Side-chain swaps in a minibinder against a Weeksellaceae ABC transporter permease

The starting design was a 65-residue minibinder with two strands and two helices, modelled against an ABC transporter permease from Weeksellaceae, possibly just one domain of it. None of these binders was made or assayed, so every structure and binding effect here is a prediction.

Target: MKVNQQIDIQQFLPHREPMLFVDTISWIEKTYVEALFTIKSDQLFIQNEYFTEVGLLENMAQVCSTIIGQNYFINFSDVHKGDVIGFISTIKQAEIMQLPKVNQTITTKSTLLEVFDYDEFTISLMQAKVILNDEIIAIATMNLMLQNHKK

Starting binder: QPIFKLNGFHVKFFDPKAGDLEVILEFVLENIEELKKSSDSESESVKQAIKFNERKAEALKKALQ

The predicted pose of the binder on its target:
Amino acid sequence: MKVNQQIDIQQFLPHREPMLFVDTISWIEKTYVEALFTIKSDQLFIQNEYFTEVGLLENMAQVCSTIIGQNYFINFSDVHKGDVIGFISTIKQAEIMQLPKVNQTITTKSTLLEVFDYDEFTISLMQAKVILNDEIIAIATMNLMLQNHKK
Amino acid sequence: QPIFKLNGFHVKFFDPKAGDLEVILEFVLENIEELKKSSDSESESVKQAIKFNERKAEALKKALQ
């Protein structure tokens, strides 16, 4: 499904401020998403006007999780306390070439590589790339585990 | 020539009303302890994962002050 307009990101992600690091989804398909985020001076994970590696990896994990919401038809605005305990992400590998600064906008592109379905869990293998000024500044491969019941 | 490389750590997402930095911090601190207890805790990748989580914990502690 192609997204041609701003959408309510809170429907696609369980994350909320101050731990929300995605502004909008600019493109979404069944196994692929592109999302935009502008670095803000008053957000978490800013050091010397740079968005740190902690923040950048959080952005990548959050963008990856939007594919899961879509594929399981989860509307996170309708989720009640106890219905979803969130995603447990394991970073298999990550490399960062540079950090973005306050007021720069990054595009994070995530691809679903493989899905393992179990009765109580889904494990999704994903790759994310962060683009700044038409250059790749970060790459990560991660597993996202979705639990069906609150722990 | 990356400025940062990382292997092997956990990020936990919470319910939709979660901006509960205290709960997130507790999870990060638990991950640090598990990494320190691992049988390969002396490997460079585990040391880097510990440092990453320590930086995350420090940022969360500052935000909670």

The binder's first strand paired with the target backbone at Ala94 and Ile96, and its second strand lay near target Ser89. Its first helix rested on target Pro18, Met19 and Leu44. Its second helix covered target Phe45, Val54 and Leu57, with salt bridges to Glu53 and Glu58.

Each variant was built on the reference, meaning the best design so far, and its swaps were kept only if it ranked higher. Swaps came in pairs, so explanations are inferences.

Variant 1 was D15M/A59M. Asp15, on the second strand, only grazed target Pro14, while Ala59, on the second helix, touched target Phe45. The binder was predicted to be tighter than the starting design, and this became the reference. Met15 packed against target Pro14, His15, Ser65 and Phe87 and made a backbone hydrogen bond to Phe87. Met59 reached target Thr52 as well as Phe45. Both long, flexible side chains probably filled space left empty before.

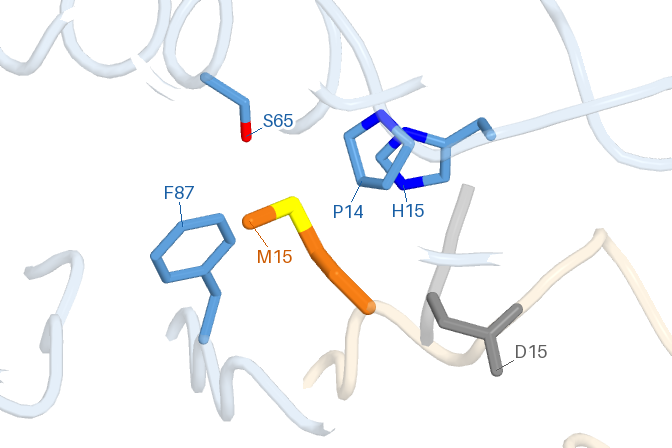
D15M near target Pro14, His15, Ser65 and Phe87, with the old binder laid onto the new pose; old side chains are gray, new ones orange and target residues blue. Each close-up shows one of several predicted models, with close polar atoms joined by dashes; the text goes by what most predictions agree on, which may be fewer bonds.

Variant 2 was K12E/M59E. Lys12, on the second strand, skimmed target Ile88, Ser89 and Thr90, and Met59 lay on target Phe45 and Thr52. Predicted binding worsened sharply. Glu12 packed on target Ile88, but Glu59 kept only target Phe45, and binder Val11 lost its backbone bond to target Ile91. A carboxylate against an aromatic patch was a plausible cost, though either swap could have contributed.

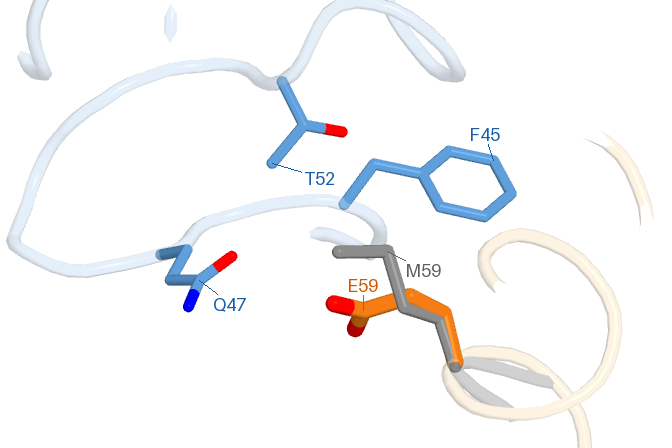
M59E with target Phe45, Gln47 and Thr52.

Variant 3 was F14M/F52Y. Phe14, on the second strand, brushed target Gly86, Phe87 and Ile88, whereas Phe52, on the second helix, sat against target Glu53, Val54 and Leu57. With these applied, binding was expected to stay flat. Tyr52 kept all three contacts, and Met14 was marginal too. Tyrosine preserved the ring, which was probably the useful part.

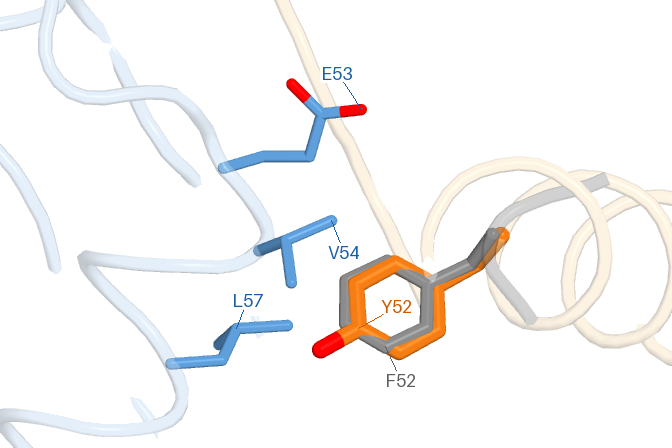
F52Y with target Glu53, Val54 and Leu57.

Variant 4 was L6K/F9V. Leu6, on the first strand, made a backbone bond to target Ala94. Phe9, in the loop between the strands, packed on target Thr90 and Lys92 and bonded to the Ile91 backbone. Engagement with the target was predicted to be impaired. Lys6 kept its bond, but Val9 lost both the bond and the packing. A side chain branched so near the backbone may have suited this loop poorly.

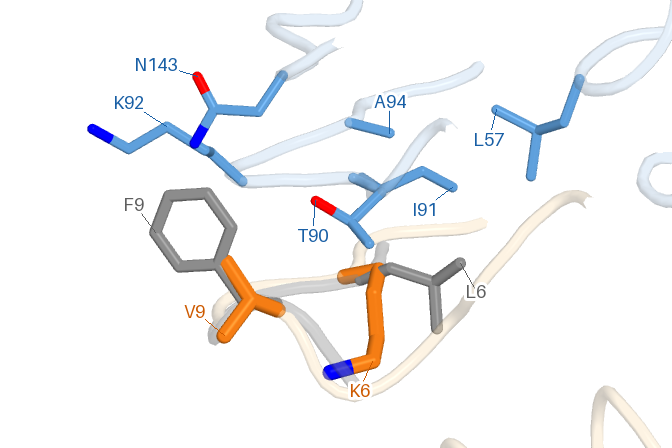
F9V and L6K with target Leu57, Thr90, Ile91, Lys92, Ala94 and Asn143.

Variant 5 was P2F/F52M. Pro2, just before the first strand, touched target Glu95, and Phe52 covered target Glu53, Val54 and Leu57. The computed verdict was strongly unfavorable. The variant could not be placed reliably on the target, so there were no new contacts to interpret. Losing the ring at 52 or the rigid proline could have been responsible.

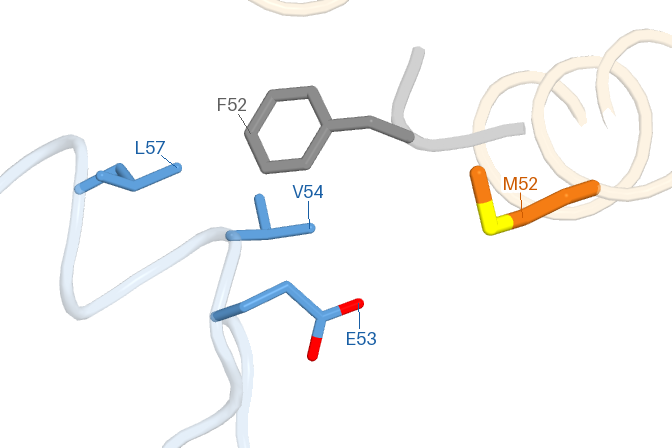
F52M with target Glu53, Val54 and Leu57, the variant laid onto the earlier design's pose.

Variant 6 was K17E/L21M. Lys17, in the loop after the second strand, scarcely reached target Val79, and Leu21, on the first helix, lay on target Pro18 and Met19. The predicted effect on binding was neutral. Glu17 packed on target Val84, while Met21 kept target Pro18 and traded Met19 for Leu44. This edge of the interface seemed to tolerate both a charge reversal and a different hydrophobic shape.

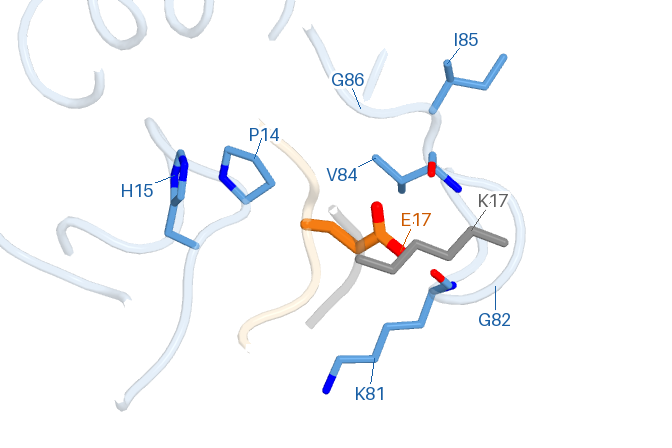
K17E with target Pro14, His15, Lys81, Gly82, Val84, Ile85 and Gly86.

Variant 7 was L6E/G8L. Leu6 and the loop residue Gly8 made backbone bonds to target Ala94 and Lys92, respectively. The binder was modelled as looser than the reference. Glu6 kept its bond, but Leu8 bonded to and packed on target Ile91 instead, and binder Val11 lost its own bond there. Replacing glycine may have distorted the turn, although the new charge at 6 could also have hurt.

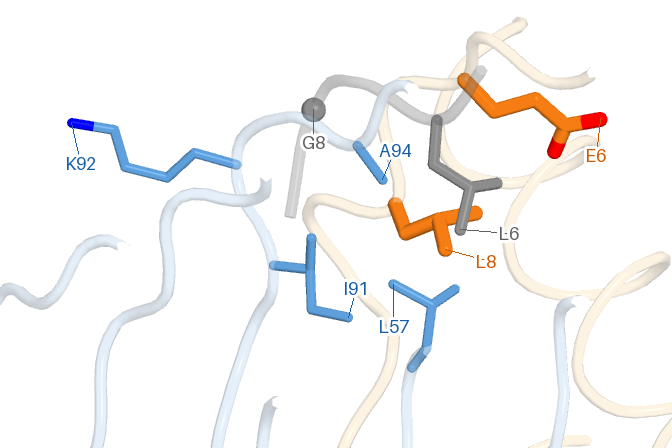
L6E and G8L with target Leu57, Ile91, Lys92 and Ala94.

Variant 8 was F4E/M15Q. Phe4, on the first strand, packed on target Glu53, Leu57 and Ile96 and bonded to the Ile96 backbone. Met15 contacted target Pro14, His15, Ser65 and Phe87. Predicted binding worsened. Glu4 held on to target Ile96 but lost Leu57 and put its negative charge beside Glu53. Gln15 kept only target His15, losing the Phe87 backbone bond. Both sites probably suited less polar side chains.

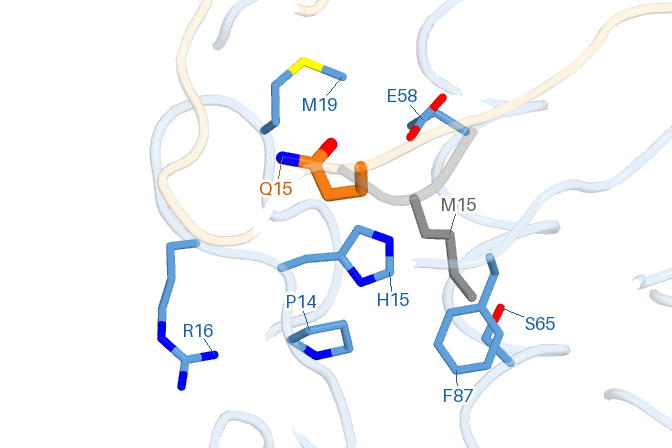
M15Q with target Pro14, His15, Arg16, Met19, Glu58, Ser65 and Phe87.

Variant 9 was L6W/V11S. Leu6 offered its backbone bond to target Ala94, and Val11, on the second strand, both bonded to and packed on target Ile91. Binding was expected to stay about level. Trp6 spread over target Glu53, Leu57, Ala94 and Ile96, while Ser11 lost its hold and binder Met15 lost its backbone bond to target Phe87. The large ring may have offset those losses.

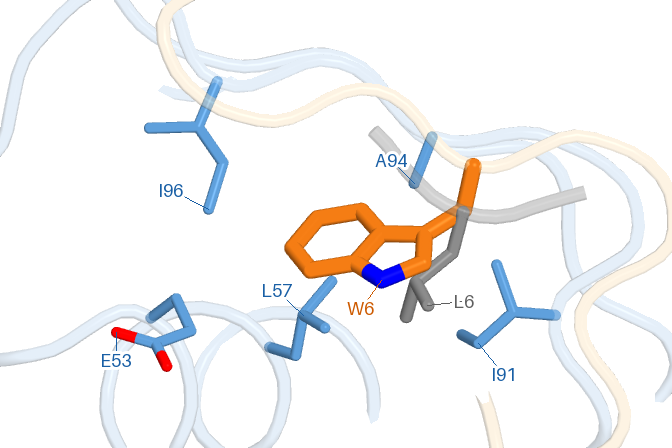
L6W with target Glu53, Leu57, Ile91, Ala94 and Ile96.

Variant 10 was F9G/A18G. Phe9 lay on target Thr90 and Lys92 and bonded to Ile91, while Ala18, in the loop before the first helix, grazed target Pro14 and Arg16. Engagement was predicted to be enhanced, and this became the reference. Gly9 gave up the packing but kept the backbone bond, and Gly18 gained one to target Pro14. Glycine allows backbone angles that other residues resist, which may have helped either loop settle.

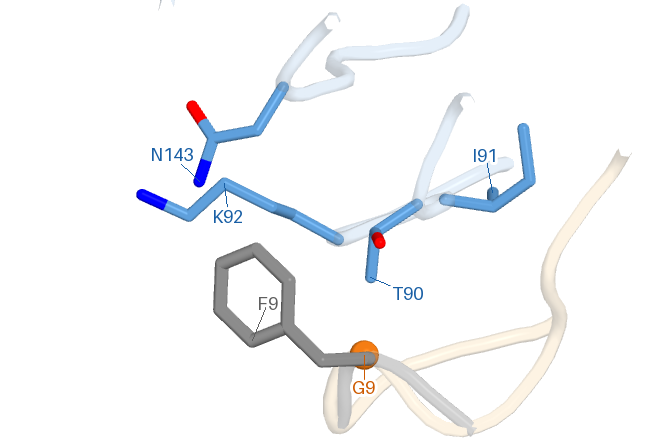
F9G with target Thr90, Ile91, Lys92 and Asn143.

Variant 11 was V11G/L60V. Val11 gripped target Ile91 through packing and a backbone bond, and Leu60, on the second helix, touched target Phe45. The computed verdict was unfavorable. Val60 still reached the target's Phe45, but Gly11 lost both interactions. As with serine earlier, removing valine seemed to loosen the strand, and here there was no added tryptophan to compensate.

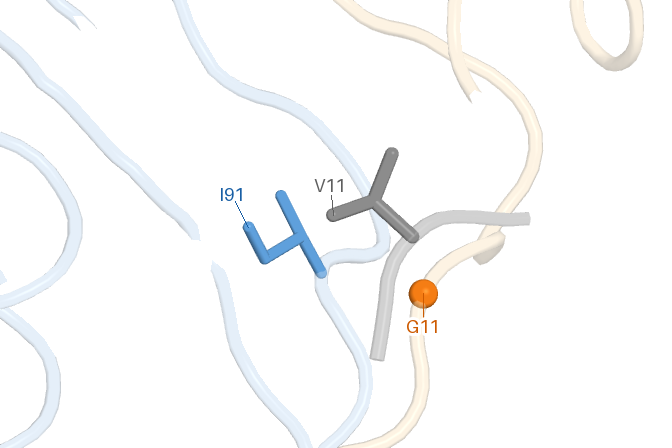
V11G with target Ile91.

Variant 12 was K5E/K12E. Lys5, on the first strand, lay against target Glu95, and Lys12 skimmed target Ile88, Ser89 and Thr90. The predicted effect on binding was unfavorable. Glu5 put a like charge next to target Glu95, Glu12 packed on target Ile88, and binder Gly9 lost its bond to target Ile91. Repulsion was a likely cause, but K12E had now appeared in two weaker variants and could not be cleared.

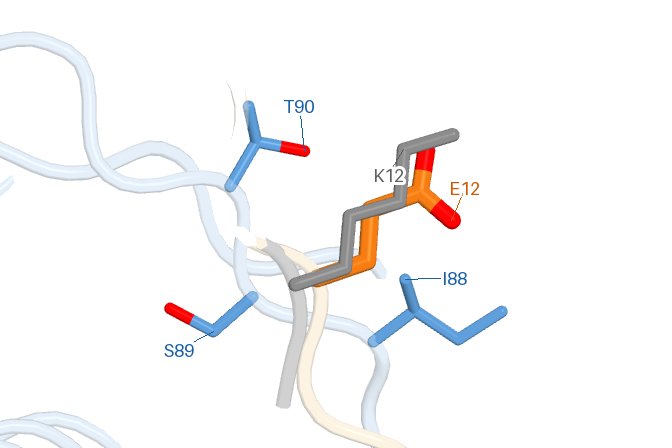
K12E with target Ile88, Ser89 and Thr90.

Variant 13 was L6A/G9S. Leu6 and Gly9 made backbone bonds to target Ala94 and Ile91, respectively. The binder was modelled as looser than the reference. Ala6 kept its bond, while Ser9 lost its own and only brushed target Ile91 and Lys92. Phenylalanine had supported that bond, so size alone was no explanation. Serine may have shifted the loop, or alanine weakened the strand.

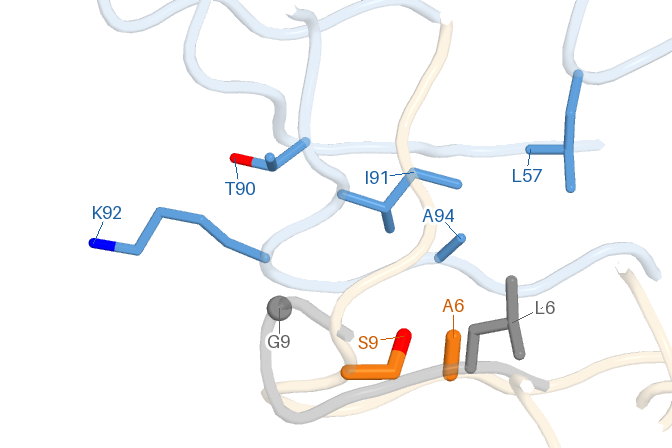
L6A and G9S with target Leu57, Thr90, Ile91, Lys92 and Ala94.

Variant 14 was F52Y/M59F. Phe52 sat on target Glu53, Val54 and Leu57, and Met59 on target Phe45 and Thr52. Predicted binding held steady. Tyr52 again kept its contacts, and Phe59 added target Ile46 and Val54, though binder Arg55 lost touch with target Thr52. The patch apparently accepted a larger hydrophobic group without rewarding it.

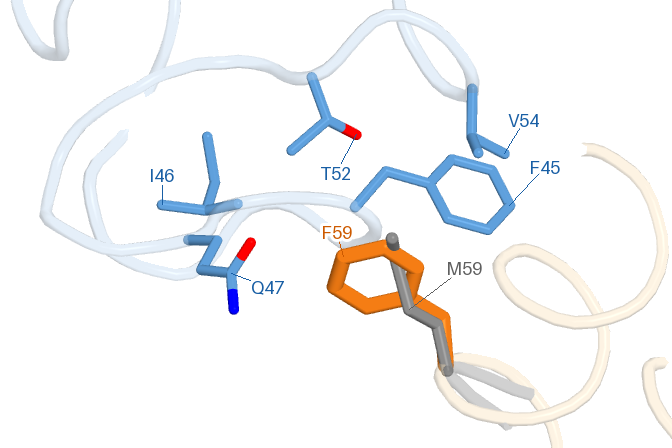
M59F with target Phe45, Ile46, Gln47, Thr52 and Val54.

Variant 15 was F4H/F52V. Phe4 packed on target Glu53 and Ile96, and Phe52 on target Glu53, Val54 and Leu57. Binding was expected to drop steeply. His4 retained the old contacts, but Val52 hardly reached target Val54 and Leu57, and binder Gly9 lost its backbone bond. Valine was probably too short to cover this surface, though histidine's polarity may have added to the cost.

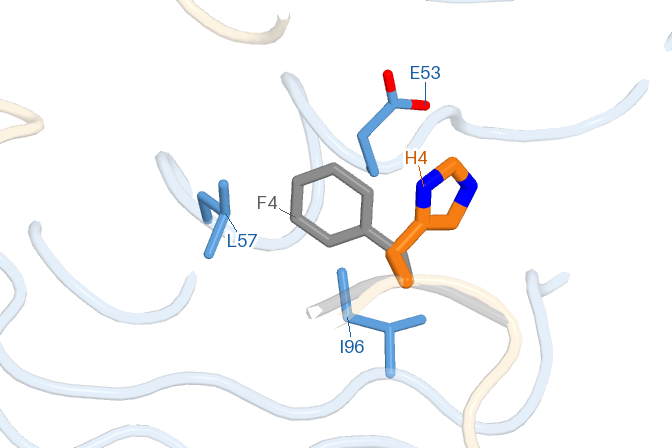
F4H with target Glu53, Leu57 and Ile96.

Variant 16 was F13S/I24L. Phe13, on the second strand, packed on target Leu57, Glu58 and Ile91 and bonded to the Ser89 backbone. Ile24, on the first helix, touched target Met19. Engagement was predicted to be impaired. Leu24 kept its contact, but Ser13 retained only the bond, and binder Gly9 and Gly18 both lost theirs. The ring had probably braced the strand against the target's helix.

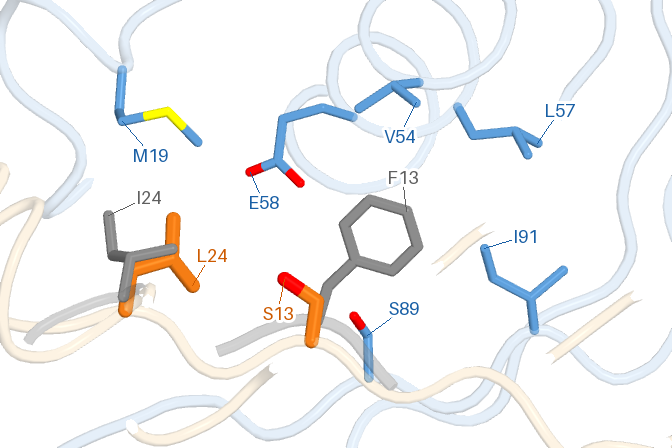
F13S and I24L with target Met19, Val54, Leu57, Glu58, Ser89 and Ile91.

Variant 17 was K5E/L6K. Lys5 rested on target Glu95, and Leu6 bonded to target Ala94. The computed verdict was strongly unfavorable. Neither new residue kept a stable contact, and binder Pro2 and Gly9 lost theirs too. Each swap had appeared in a weaker variant before, and together they seemed to peel this stretch of strand away.

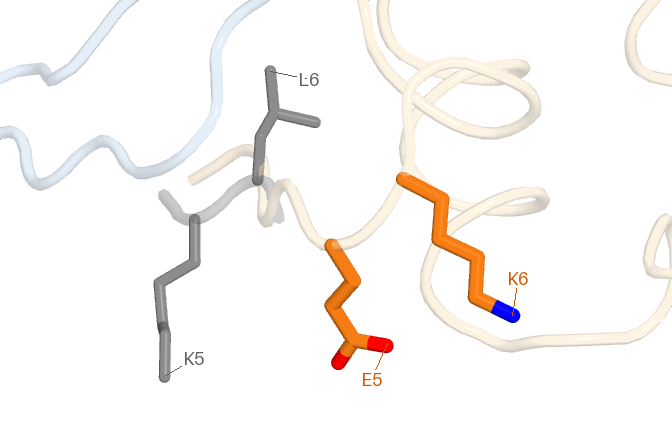
L6K and K5E, with the old binder laid onto the new pose.

Variant 18 was F14L/F52L. Phe14 now packed on target Ile88, and Phe52 on target Glu53, Val54 and Leu57. The predicted effect was strongly unfavorable. Leu14 only grazed target His15 and Phe87, and Leu52 kept target Val54 and Leu57 but lost Glu53. Those modest changes did not fully explain the drop. Since methionine had been tolerated at 14 in an earlier reference, the missing ring at 52 was the likelier cause.

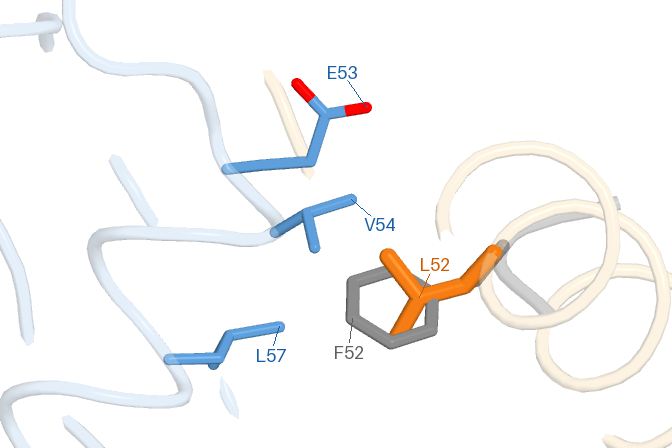
F52L with target Glu53, Val54 and Leu57.

Variant 19 was F4Y/L21V. Phe4 contacted target Glu53 and Ile96, and Leu21 target Pro18 and Met19. The binder was modelled as on par with the reference. Tyr4 preserved the packing and backbone bond, while Val21 kept only target Pro18. Keeping the ring at 4 probably mattered more than full coverage at 21.

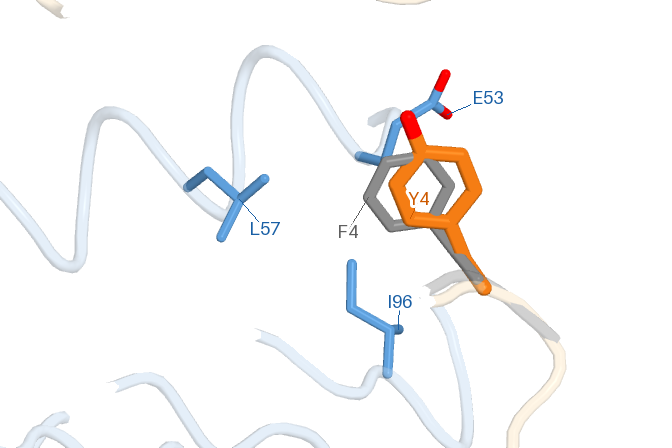
F4Y with target Glu53, Leu57 and Ile96.

The best design overall was variant 10, which carried F9G/D15M/A18G/A59M. It was predicted to bind better than the starting design, with a confidently modelled interface.

Final binder: QPIFKLNGGHVKFFMPKGGDLEVILEFVLENIEELKKSSDSESESVKQAIKFNERKAEMLKKALQ

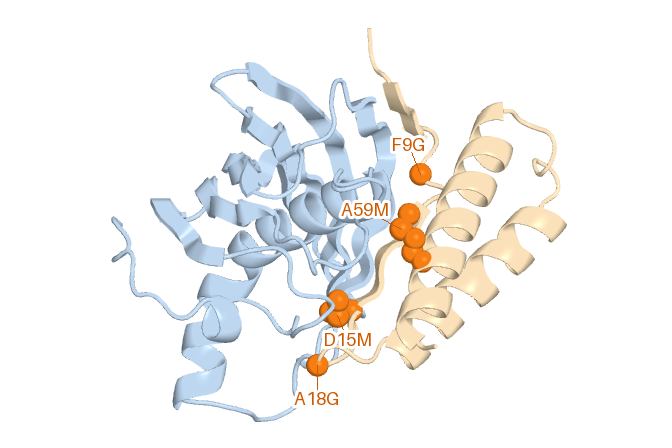
The final complex, with the target pale blue, the binder pale orange and the side chains that differ from the start as orange spheres.

The predictions favored a binder that paired its backbone with the target's strands from Ile85 to Ile96 and laid hydrophobic side chains on the neighboring helix. On the binder, that meant Phe or Tyr at 4 and 52, Phe at 13, Val at 11, and Leu or Trp at 6. They also favored Met at 15 beside target His15 and Phe87, Met or Phe at 59 over target Phe45, and glycines at loop positions 8, 9 and 18. Binder Arg55 and Lys56 complemented target Glu53 and Glu58, while binder positions 17 and 21 looked permissive.

With the caveat that no swap was tried alone, the predictions argued against acids at binder positions 4, 5 and 59, a charge at 6, and changes that broke the backbone bond from position 9 to target Ile91. The clearest warning was at binder position 52, where every variant without an aromatic ring was predicted to bind far worse.